Q: The target is the bacterial transcription termination/antitermination protein NusG: MADRNEYLEDPMWYVVHTYSGYENKVKTNIDKSIQNLHLEDQILDVQVPVQEVIEVKDGKKKTVQKKLFPGYVLLHMIMNDETWYVVRNTRGVTGFVGPESKPVPLTEEEMAAMGINMNDAEKDEPDQMILVDIEEGDMVNIVSGAWQDKEGIVQSVNSANGTVTVGLDMFGRETAVEISFLDIRKM

The starting minibinder is: SEELEKLRRRLIEIIEFFIMMMENLAERAPYSRNMSEEKAERFLKALLNWFERMMKAFAEAYREIQ

Here is the predicted structure of the unmutated complex.
């Protein structure tokens, strides 16, 4: 069974600790080492997972990228003496997460359950977190769109769609209208 | 001993990572477009499964120092 391709162990996902702020530099340096040492078949992916955070305040949108795990880098790799040594000796790496003799990987299923797997070609939009300072019961003013200058009370917030339902007074009747976070301002 | 002190430091690092993962889950679950209650439960189960395997690995490393 020695020297057969089916003898290669399956790659696993390993967590590597870095100095804070070194995550992207570590990724770049490991990517260079993979190319220089021809390890493409053994270190398959180096990820610094990020989450897109969209903050909406007073009708203004601000988009930032936030590292999911500051101080950590994820590697999809076959663990052996050579790959361990290359990763461990990369500048900015303090070590693999786990006891030194037994790094403990994440399985593919665990990665998928945590939403961390970045290599799925069927992935839709990046995972997004939309933050708004508006809650049910808040009084809001509509600043753009068909309902501009109307006021109403928030009846519900749909963070997944980026909208609120606002009760508007329309000729003496309260009408519920779905309005984008970008078109309202908290009073 | 030196070996025990190294193991203790690595254990502290694991606990810090676990806490960071739990905080990440807590921040995402109420606000993420892609995080349902079912997905949050799966995230937690996966994290706990990994942490259990990690604790077993530390227990083995401790016994080897004995």
């Amino acid at each position: 069974m020695a020297d057969r391709n089916e003898y290669l162990e399956d790659p696993m996902w390993y967590v590597v600790h870095t100095y804070s702020g070194y995550e992207n530099k570590v990724k770049t340096n490991i990517d260079k080492s993979i190319q220089n040492l021809h390890l493409e078949d053994q270190i398959l992916d180096v990820q610094v997972p990020v989450q897109e955070v969209i903050e909406v305040k007073d009708g203004k949108k601000k988009t930032v990228q936030k590292k999911l795990f500051p101080g950590y880098v994820l590697l999809h790799m076959i663990m052996n003496d050579e790959t361990w040594y290359v990763v461990r000796n990369t500048r900015g790496v303090t070590g693999f997460v786990g006891p030194e003799s037994k790094p403990v990987p994440l399985t593919e299923e665990e990665m998928a359950a945590m939403g961390i797997n970045m290599n799925d070609a069927e992935k839709d939009e990046p995972d997004q977190m939309i933050l708004v300072d508006i809650e049910e019961g808040d009084m809001v003013n509509i600043v753009s769109g068909a309902w501009q200058d109307k006021e109403g009370i928030v009846q519900s917030v749909n963070s997944a769609n980026g909208t609120v339902t606002v009760g508007l007074d329309m000729f003496g009747r309260e009408t519920a209208v779905e309005i984008s976070f970008l078109d309202i301002r908290k009073m | 001993s030196e070996e025990l002190e190294k193991l203790r430091r690595r254990l502290i690092e694991i606990i810090e990572f676990f806490i960071m993962m739990m905080e990440n889950l807590a921040e995402r679950a109420p606000y993420s477009r892609n995080m349902s209650e079912e997905k949050a439960e799966r995230f937690l189960k996966a994290l706990l499964n990994w942490f259990e395997r990690m604790m077993k690995a530390f227990a083995e490393a401790y016994r080897e120092i004995q």

A: All effects described here are computed from the interfaces of predicted structures, with nothing measured.

Q: What does R10E, in the binder's first helix, do?

A: It is predicted to be neutral. Arginine hydrogen-bonds to the backbone of target F96 and G98. Glutamate instead rests on target P99 and bonds to the backbone of E100, close to that residue's negative charge. A new salt bridge from binder K6 to E100 may offset the repulsion. The starting design remains the reference.

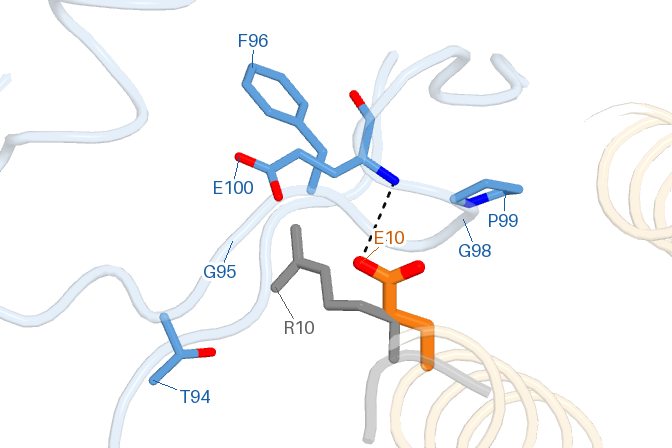
R10E near target F96, G98, P99 and E100, with the old side chain gray, the new one orange and target residues blue. Each close-up shows one of several predicted models, with close polar atoms joined by dashes; some don't hold up in repeat predictions, and the text doesn't count them.

Q: What about P30V in the first helix with N34M in the loop?

A: The pair is predicted to be beneficial and becomes the reference. V30 grazes target S159, where proline had no steady partner, while M34 lies against target D127 as asparagine did. Binder R28 gains a hydrogen bond to the backbone of target M114, though binder R33 lets go of target Q128 and I130. Neither mutation can be credited alone.

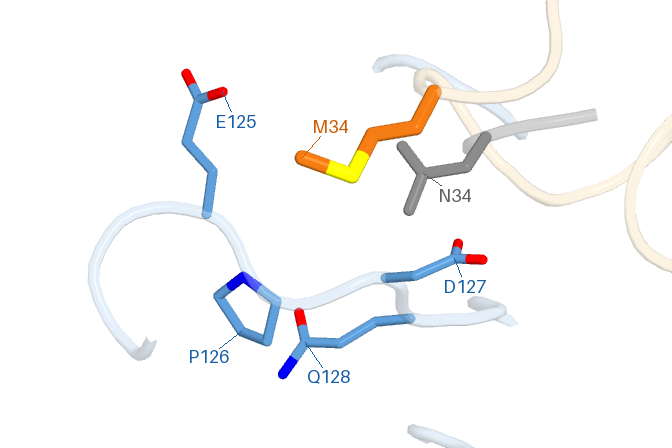
N34M beside target E125, P126, D127 and Q128.

Q: And R28Y, in the first helix?

A: Predicted affinity is far lower. Arginine bonds to the backbone of target M114, pairs with D127 and touches M129, whereas the uncharged ring finds no lasting contact. The binder shifts, and its F17 leaves target V15, F69 and Y72, suggesting that R28 helps hold this helix in place.

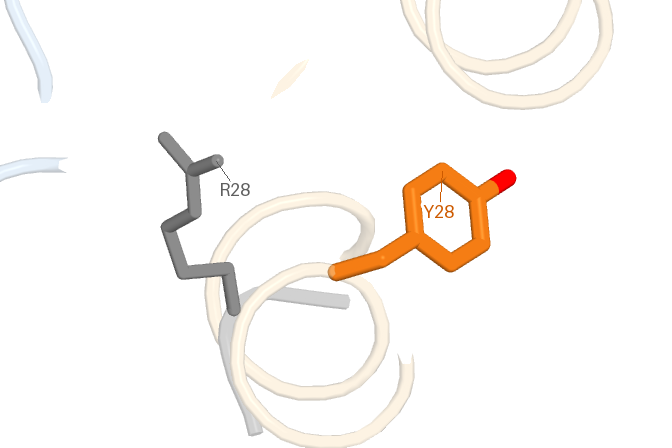
R28Y with the old binder laid onto the new pose and no target residue near enough to draw.

Q: How do F43I and L47I, in the second helix, fare?

A: They are predicted to be neutral and are not kept. Both original side chains touch target M114; I43 moves to A113, and I47 has no steady partner. Binder F17 now reaches M114, which may compensate.

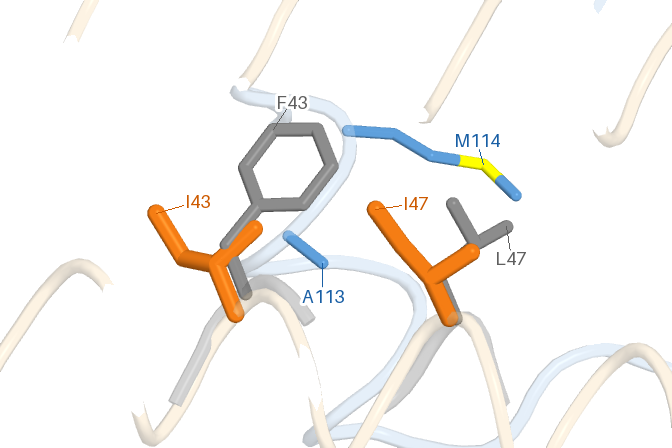
F43I and L47I beside target A113 and M114.

Q: What follows from E13H and E27V, in the first helix?

A: Predicted affinity is about the same, so the reference stands. H13 keeps the contact with target H17 and the backbone hydrogen bond to Y72, and V27 still leans on target M129. Those contacts apparently need no negative charge.

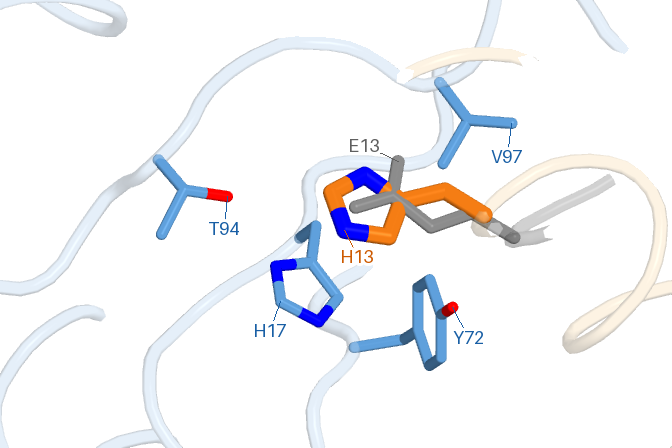
E13H near target H17, Y72, T94 and V97.

Q: And I14Q with Y31I, along the same helix?

A: This mutant is predicted to be neutral and is set aside. Q14 preserves isoleucine's contact with target V97 and adds a hydrogen bond to the G98 backbone. The smaller I31 gives up tyrosine's contacts with target M129, L131 and S159. Gains and losses may cancel.

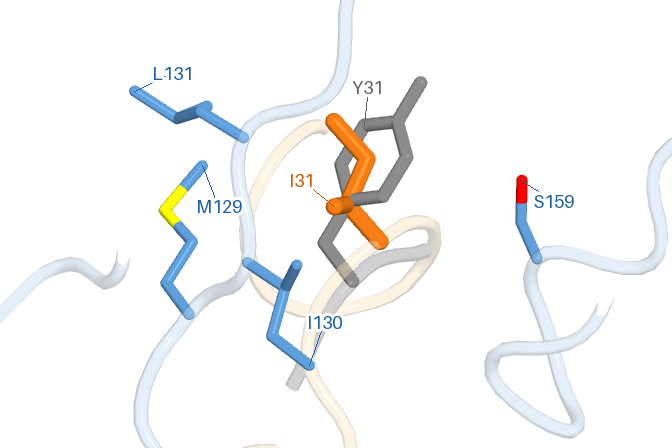
Y31I near target M129, I130, L131 and S159.

Q: What does F43N do in the second helix?

A: It is predicted to be beneficial, joining P30V and N34M in the reference. Phenylalanine lay against target M114, while the smaller, polar asparagine sits on A113. Binder F17 reaches M114, and binder R28 moves its hydrogen bond to the A113 backbone. Less bulk may let the helices settle better, but the neutral mutant containing F43I shows similar shifts, so the contacts explain the gain only partly.

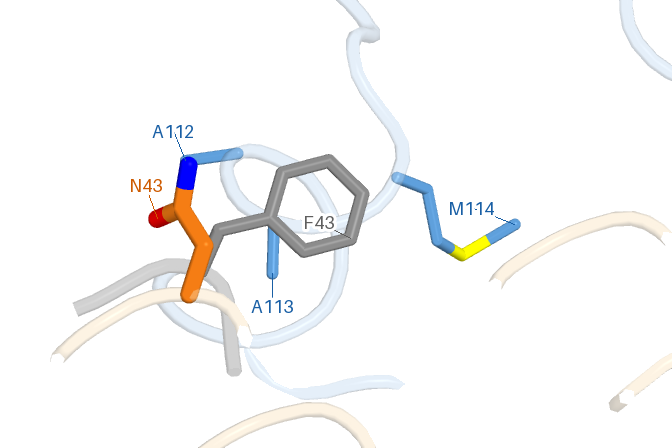
F43N beside target A112, A113 and M114.

Q: What about M20H and R53Y, one in each helix?

A: Together they are predicted to be strongly deleterious. Flexible, hydrophobic M20 fits against the rings of target F69 and Y72, while R53 bonds to the backbone of target P105 and forms a salt bridge with E110. Neither replacement holds a contact, and the binder adopts a different pose. Either loss could be responsible.

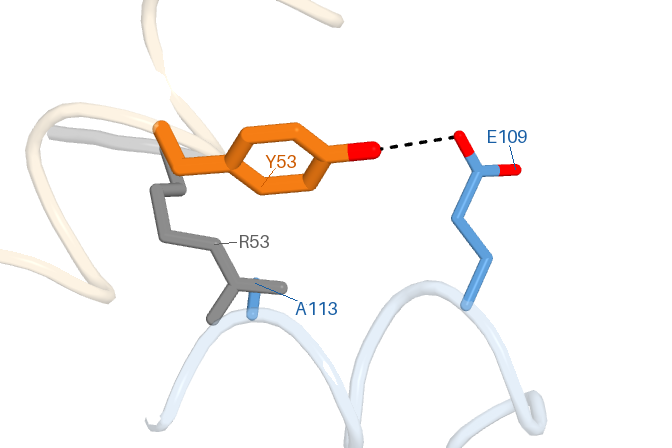
R53Y near target E109 and A113, with the old binder laid onto the new pose.

Q: How does R10E fare alongside L47F in the second helix?

A: The prediction is neutral, leaving the reference unchanged. Here R10 pairs with target E100 and bonds to the T94 backbone, but lies near positive R88. E10 contacts target P99 and the E100 backbone, exchanging one like-charge neighbour for another. F47 adds target M114 to leucine's A113 contact, without a net advantage for the pair.

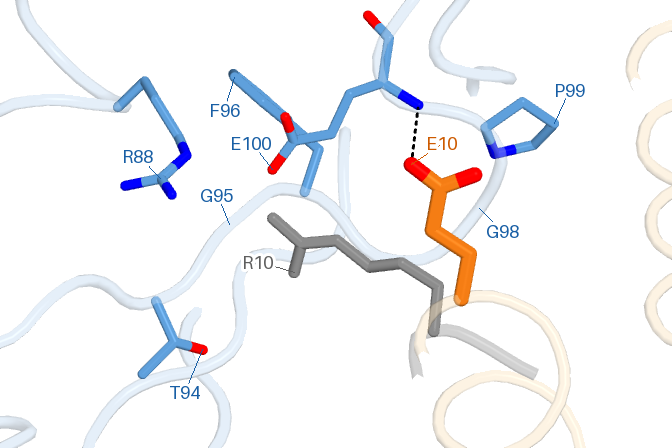
R10E among target R88, T94, P99 and E100.

Q: And R10K with N49M in the second helix?

A: Predicted affinity hardly moves, and neither is kept. Lysine trades arginine's contacts for a hydrogen bond to the backbone of target F96. Binder position 49 only brushes target E110 with either side chain.

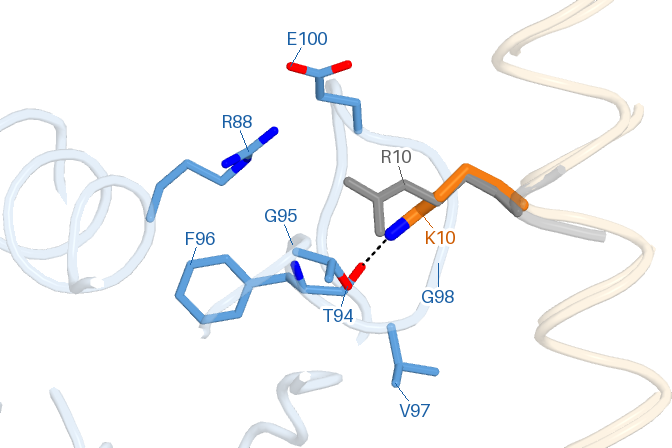
R10K among target R88, T94, F96 and E100.

Q: What happens with E27M, S32H and R53V, spanning both helices and the loop?

A: The combination is predicted to be neutral, so the reference holds. M27 stays on target M129, H32 loses serine's hydrogen bond to target D127, and V53 loses arginine's links to target P105 and E110. New salt bridges, from binder R28 to target E125 and from binder K39 to target D124 and E125, may make up the difference.

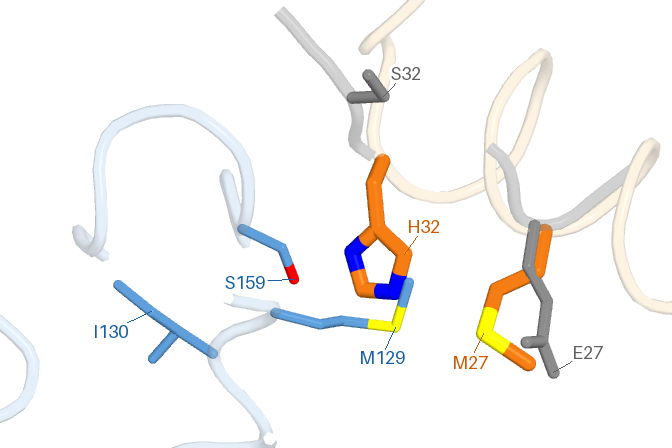
S32H and E27M near target M129, I130 and S159, with the old binder laid onto the new pose.

Q: What about R10E with M34N in the loop and M54S in the second helix?

A: Predicted affinity is higher, and this mutant becomes the reference. E10 leaves the vicinity of target R88 for P99 and the E100 backbone, while binder K6 pairs with E100. The restored N34 drops methionine's faint contacts with target E125 and D127. The small S54 keeps target V104 but loses V97. Binder E13 also gains a hydrogen bond to target Y72. R10E is neutral in the earlier mutants, and the gain cannot be assigned to one mutation.

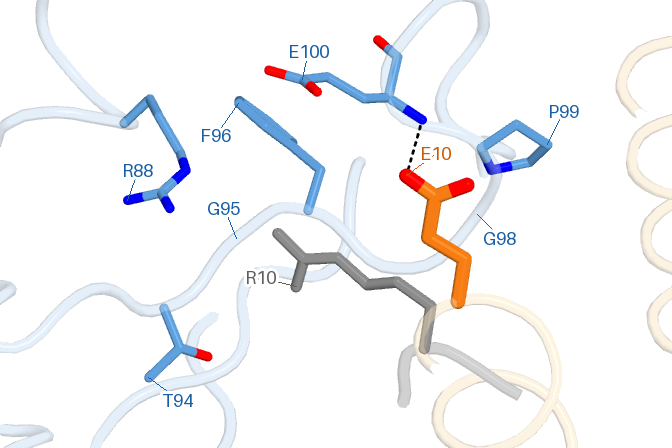
R10E near target R88, T94, G98, P99 and E100.

Q: What does R28Y do on this reference?

A: It is predicted to be deleterious, though less severely than before. Tyrosine retains the hydrogen bond to the backbone of target A113 but lies against F69 instead of M114. Binder F17 loses M114 too. A rigid ring seems to suit this spot less well than a long, flexible arginine.

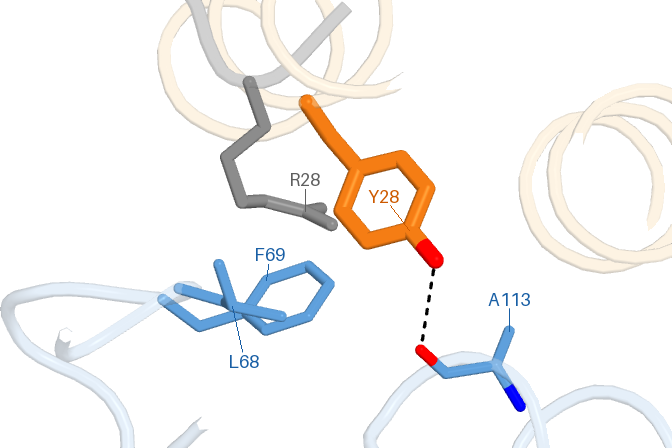
R28Y near target L68, F69 and A113, with the old binder laid onto the new pose.

Q: And Y31Q in the first helix, with W50A and A57Y in the second?

A: Predicted affinity is lower. Q31 keeps target M129, loses S159 and bonds to the I130 backbone. Y57 extends alanine's contact with target P99 to the stretch from K102 to P105. However, A50 touches only target E110, where tryptophan also covered V97, V104 and L106. Losing that hydrophobic cover is a plausible cause, though W50A is not tested alone.

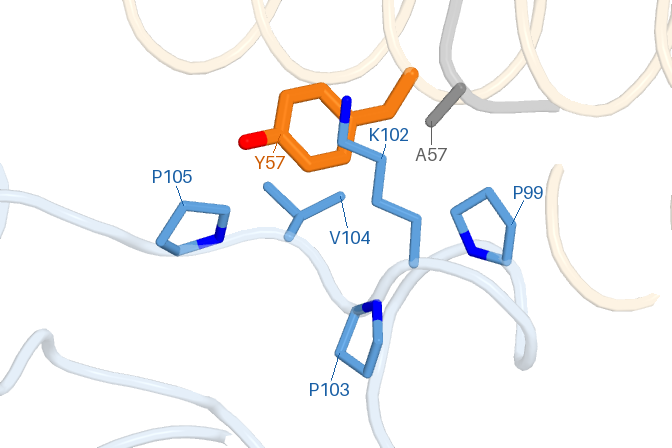
A57Y beside target P99, K102, P103, V104 and P105.

Q: How do E27D and R28G in the first helix fare with R53M in the second?

A: They are predicted to be strongly deleterious. In the reference, E27 pairs with target K66, R28 bonds to the backbone of target A113, and R53 pairs with target E110. The mutant cannot be placed reliably, so its contacts are unknown. Shortening the acid and removing both arginines may break those links, and glycine may destabilize the helix.

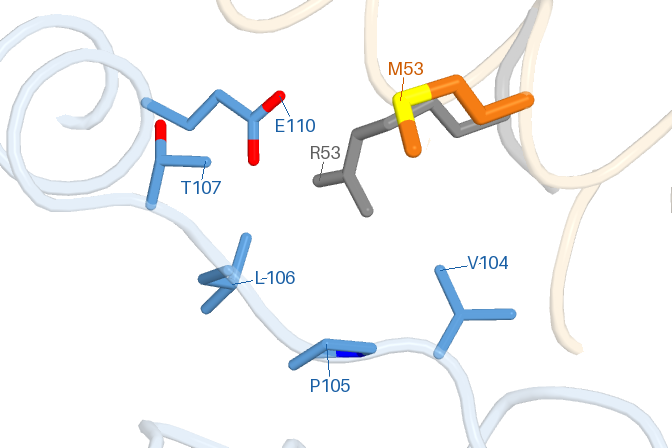
R53M near target V104, P105, L106 and E110, with the mutant laid onto the earlier design's pose.

Q: Which design ranks highest overall?

A: The one carrying R10E, P30V, F43N and M54S, with a confidently modelled interface and far higher predicted affinity than the start: SEELEKLRRELIEIIEFFIMMMENLAERAVYSRNMSEEKAERNLKALLNWFERSMKAFAEAYREIQ

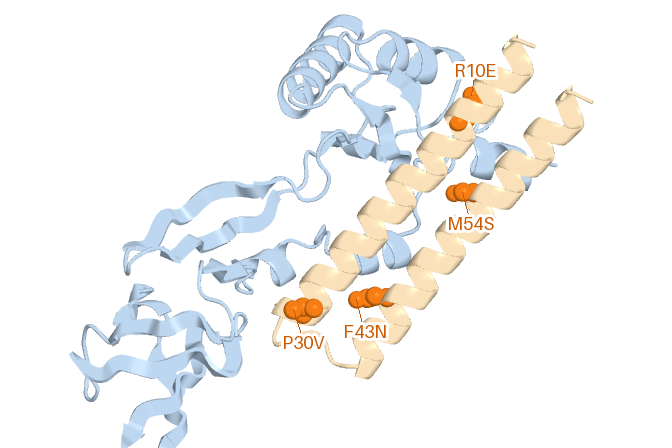
The whole final complex, with the target pale blue, the binder pale orange and side chains that differ from the start as orange spheres.

Q: What does this target want from a binder?

A: The predictions favor a hydrophobic centre: an aromatic F17 against target V15, Y72, V97 and M114, a flexible M20 against target F69, P70 and Y72, and a large W50 over target V97, V104 and L106. Beside target A113 and M114, they favor arginine at binder position 28 and a small, polar asparagine at 43, both supported by single mutations.

Around the edge, binder K6, E27 and R53 complement target E100, K66 and E110, although the latter two binder residues can be replaced in some combinations. Position 10 tolerates either charge, and V30 and S54 are favored only as parts of groups. The predictions argue against tyrosine at 28, and against combinations that remove M20, R28 or W50 along with other contacts.